An antibody Fv against a DUF3768 domain-containing protein

A tryptophan in a loop was the most distinctive residue of the site on the target, a DUF3768 domain-containing protein. The binder was an antibody Fv with heavy (HC) and light (LC) variable domains. All structures and binding effects described here, however plausible, were computed rather than measured.

Target sequence: MSTLDTDRDALQEMQDEHTARIRELNDAFRTRTGLIAPWIALGELVITRGVAAHGNDFINRALEEVRAFSEFTESNDPWGEHDFGVFALDGVTLNWKVDCYDEERETASPDASDPAQTRRVLTVMLAEEY

Starting design: VH: QVQLVQSGAEVKKPGASVKVSCKASGYGFPDYLINWMRQAPGQGLEWMGWIRVDRGRTTYADKFQGRVTFTLDTSISTAYMELSRLRSDDTAVYYCARADIHFPLLGIITIWGQGTLVTVSS VL: DVVMTQSPLSLPVTLGQPASISCRSSQSVENPDGSILLHWYLQKPGQSPQLLIYEASNRASGVPDRFSGSGSGTDFTLKISRVEAEDVGVYYCMQQTKRTGTFGQGTKLEIK

The predicted pose of the binder on its target:
């Protein structure tokens, strides 16, 4: 094994650990329970107009599906961050995503594995709105 | 309007390096991948790799590993491709292109830059 | 490495007639969940490429329904039911994973 191969292996392990931390934070954020209104007020949950148009019962059931979402595969989660998913409810196809912004929510977080530098936002939307 | 605008044509000597810029507008630059492709005169398309903008994470095609570097300046929504140790067979039009990062559209390229001709001659 | 092989490489067609382009990969381009990592692009003369078909069979926005794609595993086909003058250009199949991307050699469609 050459020095270059050892350096590549070490870099890959650091990237895998970094990804795993992002995944853990994304999962913890997505699976939080509690009242919806505080999350919206904090800018941590976004329900798009299309989803909202289906009514409050639909919104609550969609959030239950998002919280329970666990069928991540190499094809649908190729980055391993658990930051995006597609599901159906009442024949309507929806997406959810977790975006990791900087503290001002102006651009991407400088390090999505660091909660102090990251503002997470969960968005639930119709697939056609994506 | 969503677009990618690339830097102008370049003429280089063998052994030199070239750096092509790709400025994005009309969309959230960190929300997508930037692909790089090239096309030699009269030849087909060749994938060089991509960069995930929000993470700065790169993947290089094996053929270019060790010679190509993708970088970003997110403050001006610009991606860069630098190819070193140029040879005459690196003469091509180089393209940047935006691709989606999420299933089911992962890696599907929807917006292309206009291309940058790089000519490598002695 | 995945090798993508197109046939034919040159395709002269009479206006209004059908056209068919084959793409074969050296290994399966299907994910275990059934999604297909095979896409078709068209490069019209003097233009950058544009997306035509994604995931083997889905037309991109604005693509006429005379274009259709099919196939699975390693064998894929792009069909044009009635060729129009605006269809002239080079057609590429492409496989794209997180780690690799590979274009076919291209099929140049011309009106004869």

Numbering is sequential along each chain, and residues without an HC or LC label belong to the target. In the starting model, HC Leu33, HC Trp50, HC Arg52 and HC Arg57 surrounded Trp79, and the HC Ile101 backbone hydrogen-bonded to it. HC arginines paired with Glu81 and Asp83, while the LC met Ser75 and Pro78. Each round mutated the template, meaning the best design so far.

Round 1. With HC Asp54Glu, predicted binding weakened sharply. The aspartate in CDR-H2 had only grazed Ala108 and Ser109, and the variant could not be placed reliably on the target. The longer side chain may have brought its negative charge too near Glu81, but no modelled contact established this. The template was kept.

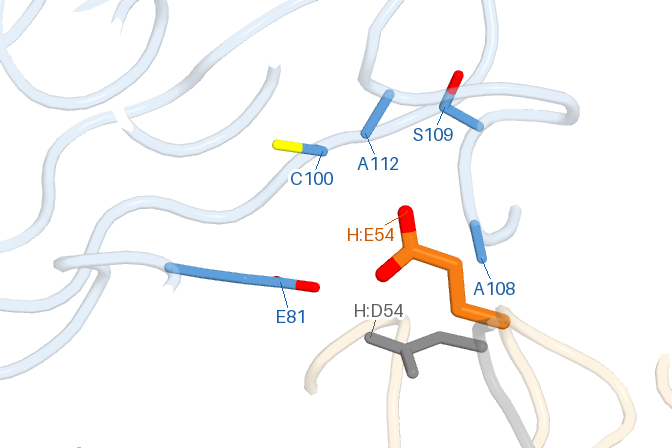
HC Asp54Glu near Glu81, Ala108 and Ser109, with the old side chain in gray, the new one in orange and target residues in blue. The close-ups each come from a single predicted structure, whose polar contacts are dashed; the text counts only contacts that most of the models share.

Round 2. As a variant of the template, HC Arg55Ala + LC Asp33Leu was predicted to be a far weaker binder. HC Arg55 had formed a salt bridge with Glu81 and rested against Ala112, while LC Asp33 in CDR-L1 had hydrogen-bonded to Ser75. Neither nonpolar replacement could supply those polar bonds, so either might have been responsible. No dependable complex emerged, and the pair was dropped.

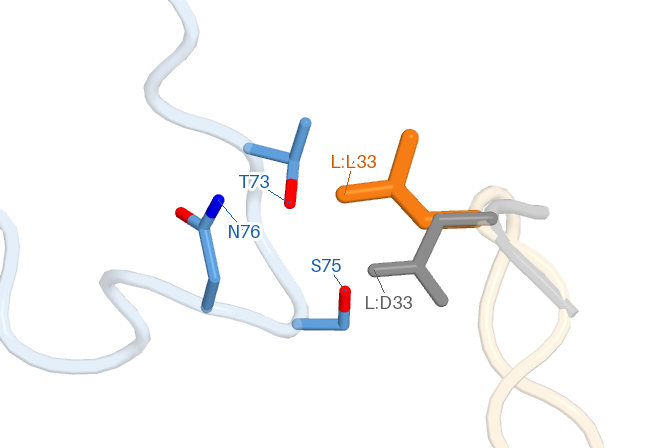
LC Asp33Leu, overlaid on the template's pose, beside Thr73, Ser75 and Asn76.

Round 3. The HC Trp50Tyr + LC Asp33Lys variant was expected to bind much less tightly than the template. Its position on the target was uncertain. Tyrosine offered Trp79 a smaller ring than HC Trp50 had, and lysine reversed the charge of the residue accepting a hydrogen bond from Ser75. Both were plausible costs, and neither mutation was retained.

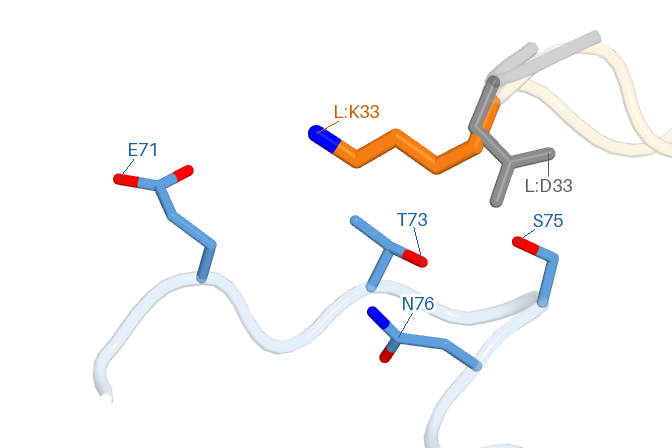
LC Asp33Lys, overlaid on the template's pose, near Glu71, Thr73 and Ser75.

Round 4. Next came HC Pro104Ser + LC Lys98Ser. Relative to the template, computed affinity was greatly lowered, and the binding geometry was unresolved. LC Lys98 in CDR-L3 had donated a hydrogen bond to the Pro78 backbone, probably beyond a serine's reach. HC Pro104 had made no lasting contact but may have stiffened CDR-H3. The template stood.

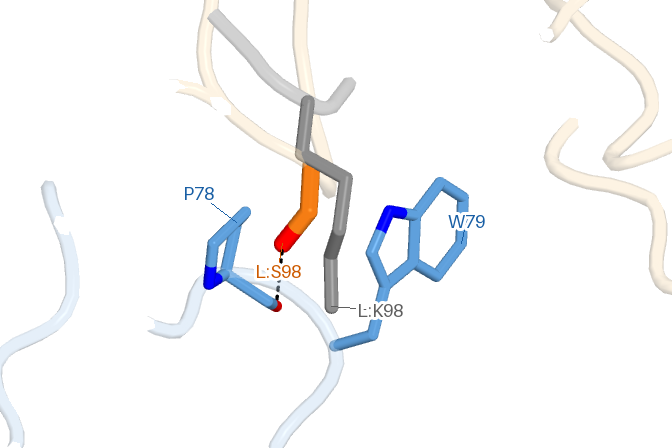
LC Lys98Ser beside Pro78 and Trp79.

Round 5. HC Asp31Asn + LC Ser35Asn was, by prediction, likely an improvement. HC position 31 in CDR-H1 had no stable contact before or after, and LC position 35 gave up a faint touch on Ser75. Elsewhere, LC Asp33 gained a hydrogen bond to Thr73, and LC Arg99 settled against Pro78. The benefit therefore looked indirect, perhaps helped by less negative charge facing an acidic site. This variant became the template.

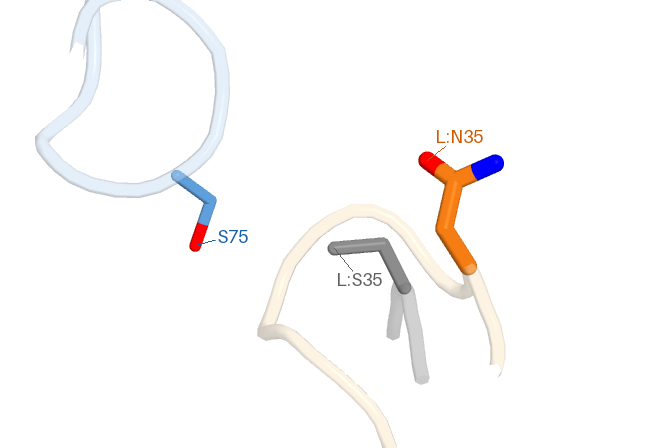
LC Ser35Asn near Ser75.

Round 6. HC Arg52Leu + LC Arg99Tyr seemed to diminish modelled affinity severely. HC Arg52 had lain against Trp79 while forming salt bridges with Glu81 and Asp83, and LC Arg99 had contacted Pro78. Leucine could not pair with the acids, a probable cost, although the variant gave no trustworthy structure and the two mutations were not separated. Both were discarded.

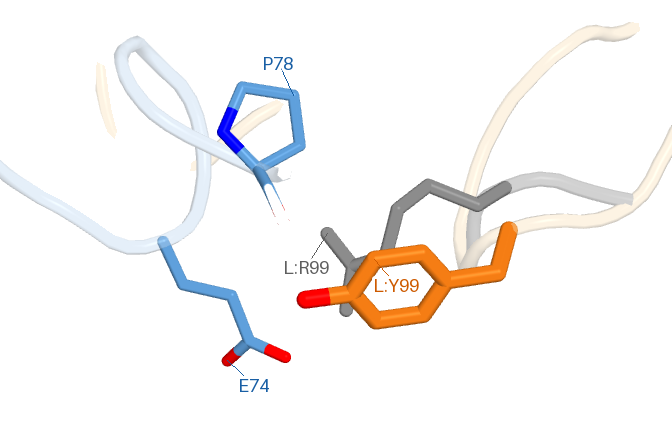
LC Arg99Tyr, overlaid on the template's pose, near Glu74 and Pro78.

Round 7. With HC Leu33Arg + LC Asp33Asn, predicted binding fell steeply, and no convincing arrangement was found. HC Leu33 had given Trp79 a compact nonpolar neighbour, which a long, charged arginine would probably replace poorly. LC Asp33 had engaged Thr73 and Ser75, whose hydroxyls may prefer a carboxylate to an amide. The template was unchanged.

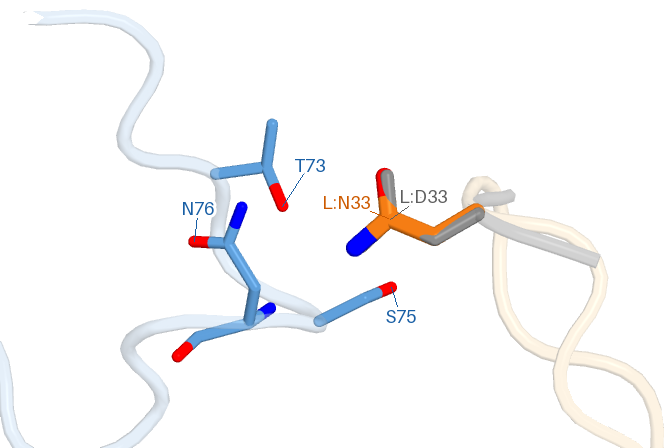
LC Asp33Asn, overlaid on the template's pose, beside Thr73, Ser75 and Asn76.

Round 8. As a variant of the template, HC Pro30Leu + HC Phe103Tyr was computed to be a stronger binder. The CDR-H1 proline had merely brushed Ala108, whereas leucine nestled against both Thr107 and Ala108. In CDR-H3, tyrosine kept the phenylalanine's contact with Asn76 but lost that with Val86. The added packing was a possible explanation, though neither mutation was tested alone. Both were carried forward.

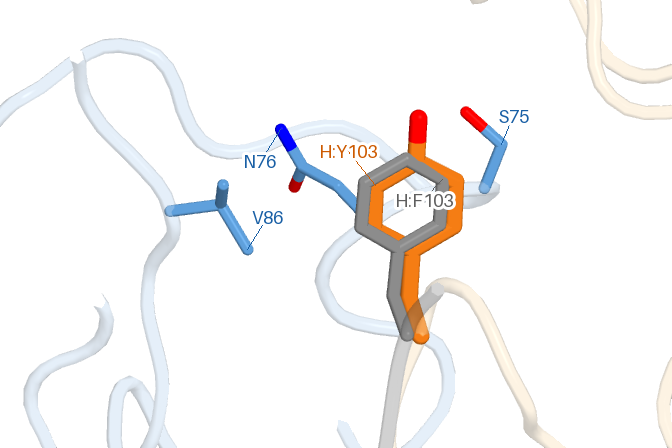
HC Phe103Tyr among Ser75, Asn76 and Val86.

Round 9. The HC Tyr103Gly variant was expected to bind more tightly than the template. The ring's contact with Asn76 vanished, and glycine only skimmed Phe84 and Tyr130. However, HC Ile101 now leaned on Trp79 and HC His102 hydrogen-bonded to Asp83, while HC Arg57 left Trp79 and LC Arg99 lost a hydrogen bond to the Pro78 backbone. A small, flexible residue may have let its CDR-H3 neighbours seat better. Glycine entered the template.

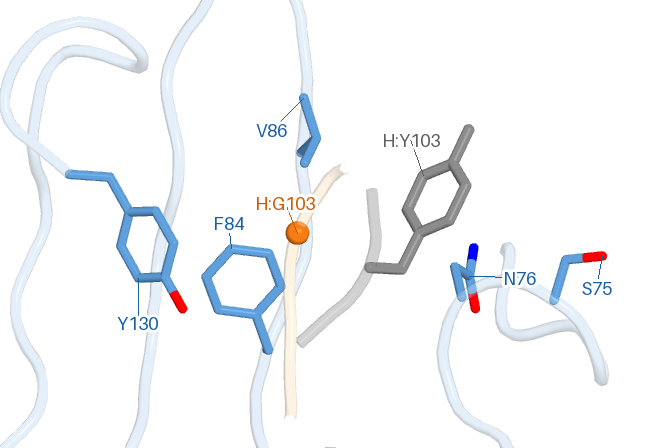
HC Tyr103Gly with Asn76, Phe84, Val86 and Tyr130.

Round 10. The mutations were HC Asp54Asn + LC Pro32Ser. Relative to the template, predicted affinity was raised. HC position 54 stayed in marginal contact with Ala108 and Ser109. LC Pro32 had simply rested on Glu74, but serine, with a hydroxyl and a backbone NH that proline lacks, hydrogen-bonded to it through both side chain and backbone. LC Asn31 also met Glu74, and HC Asn31 gained a hydrogen bond to Asp99. The new bonds and the removed negative charge could each have helped, and the pair was adopted.

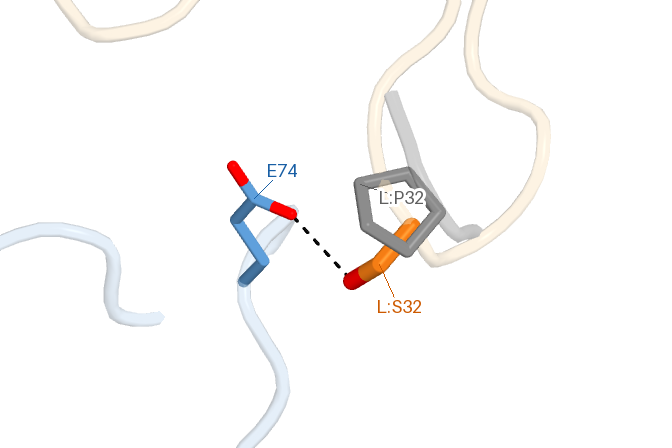
LC Pro32Ser beside Glu74.

Round 11. HC Leu106Lys + LC Ser32Leu was likely a large setback for modelled binding. In CDR-H3, lysine preserved the leucine's contact with Pro78, reached Asn76 and hydrogen-bonded to the Ser75 backbone, while LC Lys98 bonded to the Pro78 backbone. But LC Leu32 kept only the backbone bond to Glu74. Hydrogen bonds from HC Asn31 to Asp99 and from LC Asn31 to Ser75 disappeared, as did the LC Arg99 contact with Pro78. The losses apparently outweighed the gains, and the template was kept.

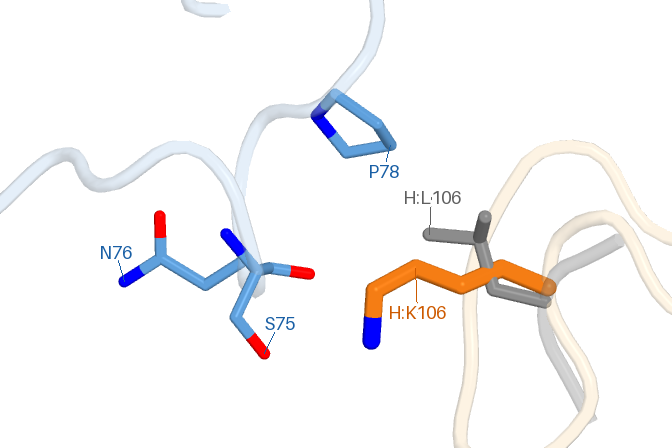
HC Leu106Lys near Ser75, Asn76 and Pro78.

Round 12. HC Leu106Pro + LC Arg99Tyr seemed to diminish computed affinity. Both original residues had pressed against Pro78, whereas proline scarcely reached Ser75 and tyrosine found no consistent partner. LC Lys98 gained a hydrogen bond to the Pro78 backbone, but those from HC Asn31 to Asp99 and from HC Ile101 to Trp79 were lost. Uncovering Pro78 probably contributed, and the variant was set aside.

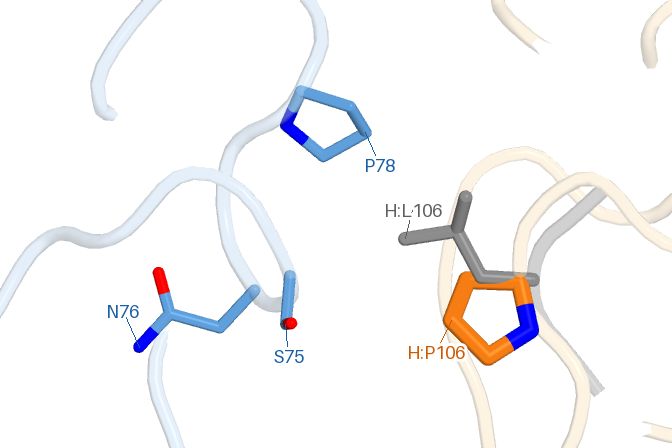
HC Leu106Pro near Ser75, Asn76 and Pro78.

Round 13. With HC Arg55Ile, predicted binding weakened greatly. The salt bridge to Glu81 gave way to glancing contacts with Ile22, Glu81 and Ala112. HC Arg52 also lost its bridge to Asp83, and LC Arg99 left Pro78. New links from HC Asp62 to Arg8 and from LC Arg99 to Gln12 did not compensate. This single mutation suggested that the position needed a long, positive side chain, consistent with round 2. Arginine stayed.

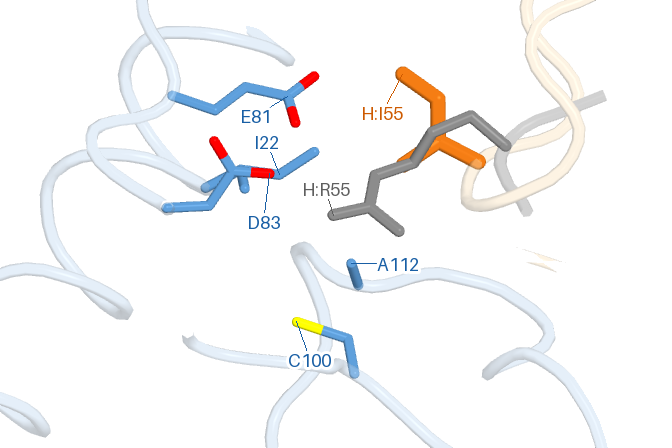
HC Arg55Ile among Ile22, Glu81, Asp83 and Ala112.

Round 14. As a variant of the template, HC Leu33Tyr + HC Leu106His was predicted to be a weaker binder. Tyrosine stayed against Trp79 and added a hydrogen bond to it, while histidine exchanged Pro78 for contact with Ser75 and a bond to its backbone. HC Arg57 returned to Trp79, but HC Trp50 and HC Ile101 both lost hold of it. The bulkier tyrosine may have crowded the pocket, or the lost Pro78 contact may have mattered. Neither mutation was kept.

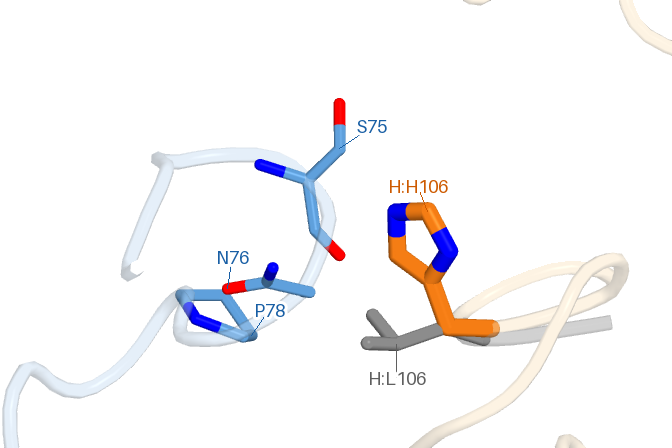
HC Leu106His near Ser75, Asn76 and Pro78.

The best design was the template from round 10, predicted to bind far better than the start, with a confidently modelled interface. It carried HC Pro30Leu + HC Asp31Asn + HC Asp54Asn + HC Phe103Gly + LC Pro32Ser + LC Ser35Asn.

Final design: VH: QVQLVQSGAEVKKPGASVKVSCKASGYGFLNYLINWMRQAPGQGLEWMGWIRVNRGRTTYADKFQGRVTFTLDTSISTAYMELSRLRSDDTAVYYCARADIHGPLLGIITIWGQGTLVTVSS VL: DVVMTQSPLSLPVTLGQPASISCRSSQSVENSDGNILLHWYLQKPGQSPQLLIYEASNRASGVPDRFSGSGSGTDFTLKISRVEAEDVGVYYCMQQTKRTGTFGQGTKLEIK

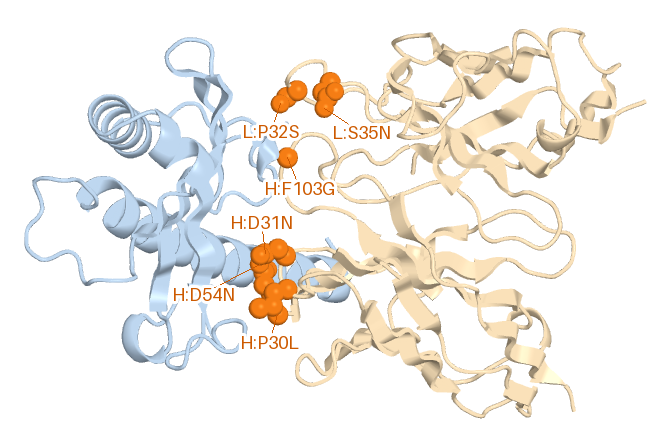
The final complex, with the target in pale blue, the binder in pale orange and side chains that differ from the start as orange spheres.

The predictions favored a binder that enclosed Trp79 with HC Leu33, HC Trp50, HC Arg52 and HC Ile101, and covered Pro78 with HC Leu106 and LC Arg99. They favored arginines at HC 52 and HC 55 for the acidic patch of Glu81 and Asp83, supported by HC His102. Along Thr73, Glu74 and Ser75, the preference was for short hydrogen-bonding side chains: LC Asn31, LC Ser32 and LC Asp33. Glycine was preferred to an aromatic ring at HC 103. Leucine at HC 30 and neutral amides at HC 31 and HC 54 also appeared favorable, though only in paired mutations.

The clearest things to avoid were a longer acid at HC 54 and loss of the arginine at HC 55. Paired mutations also argued against replacing LC Asp33 or disturbing the packing around Trp79 and Pro78, even in exchange for new hydrogen bonds.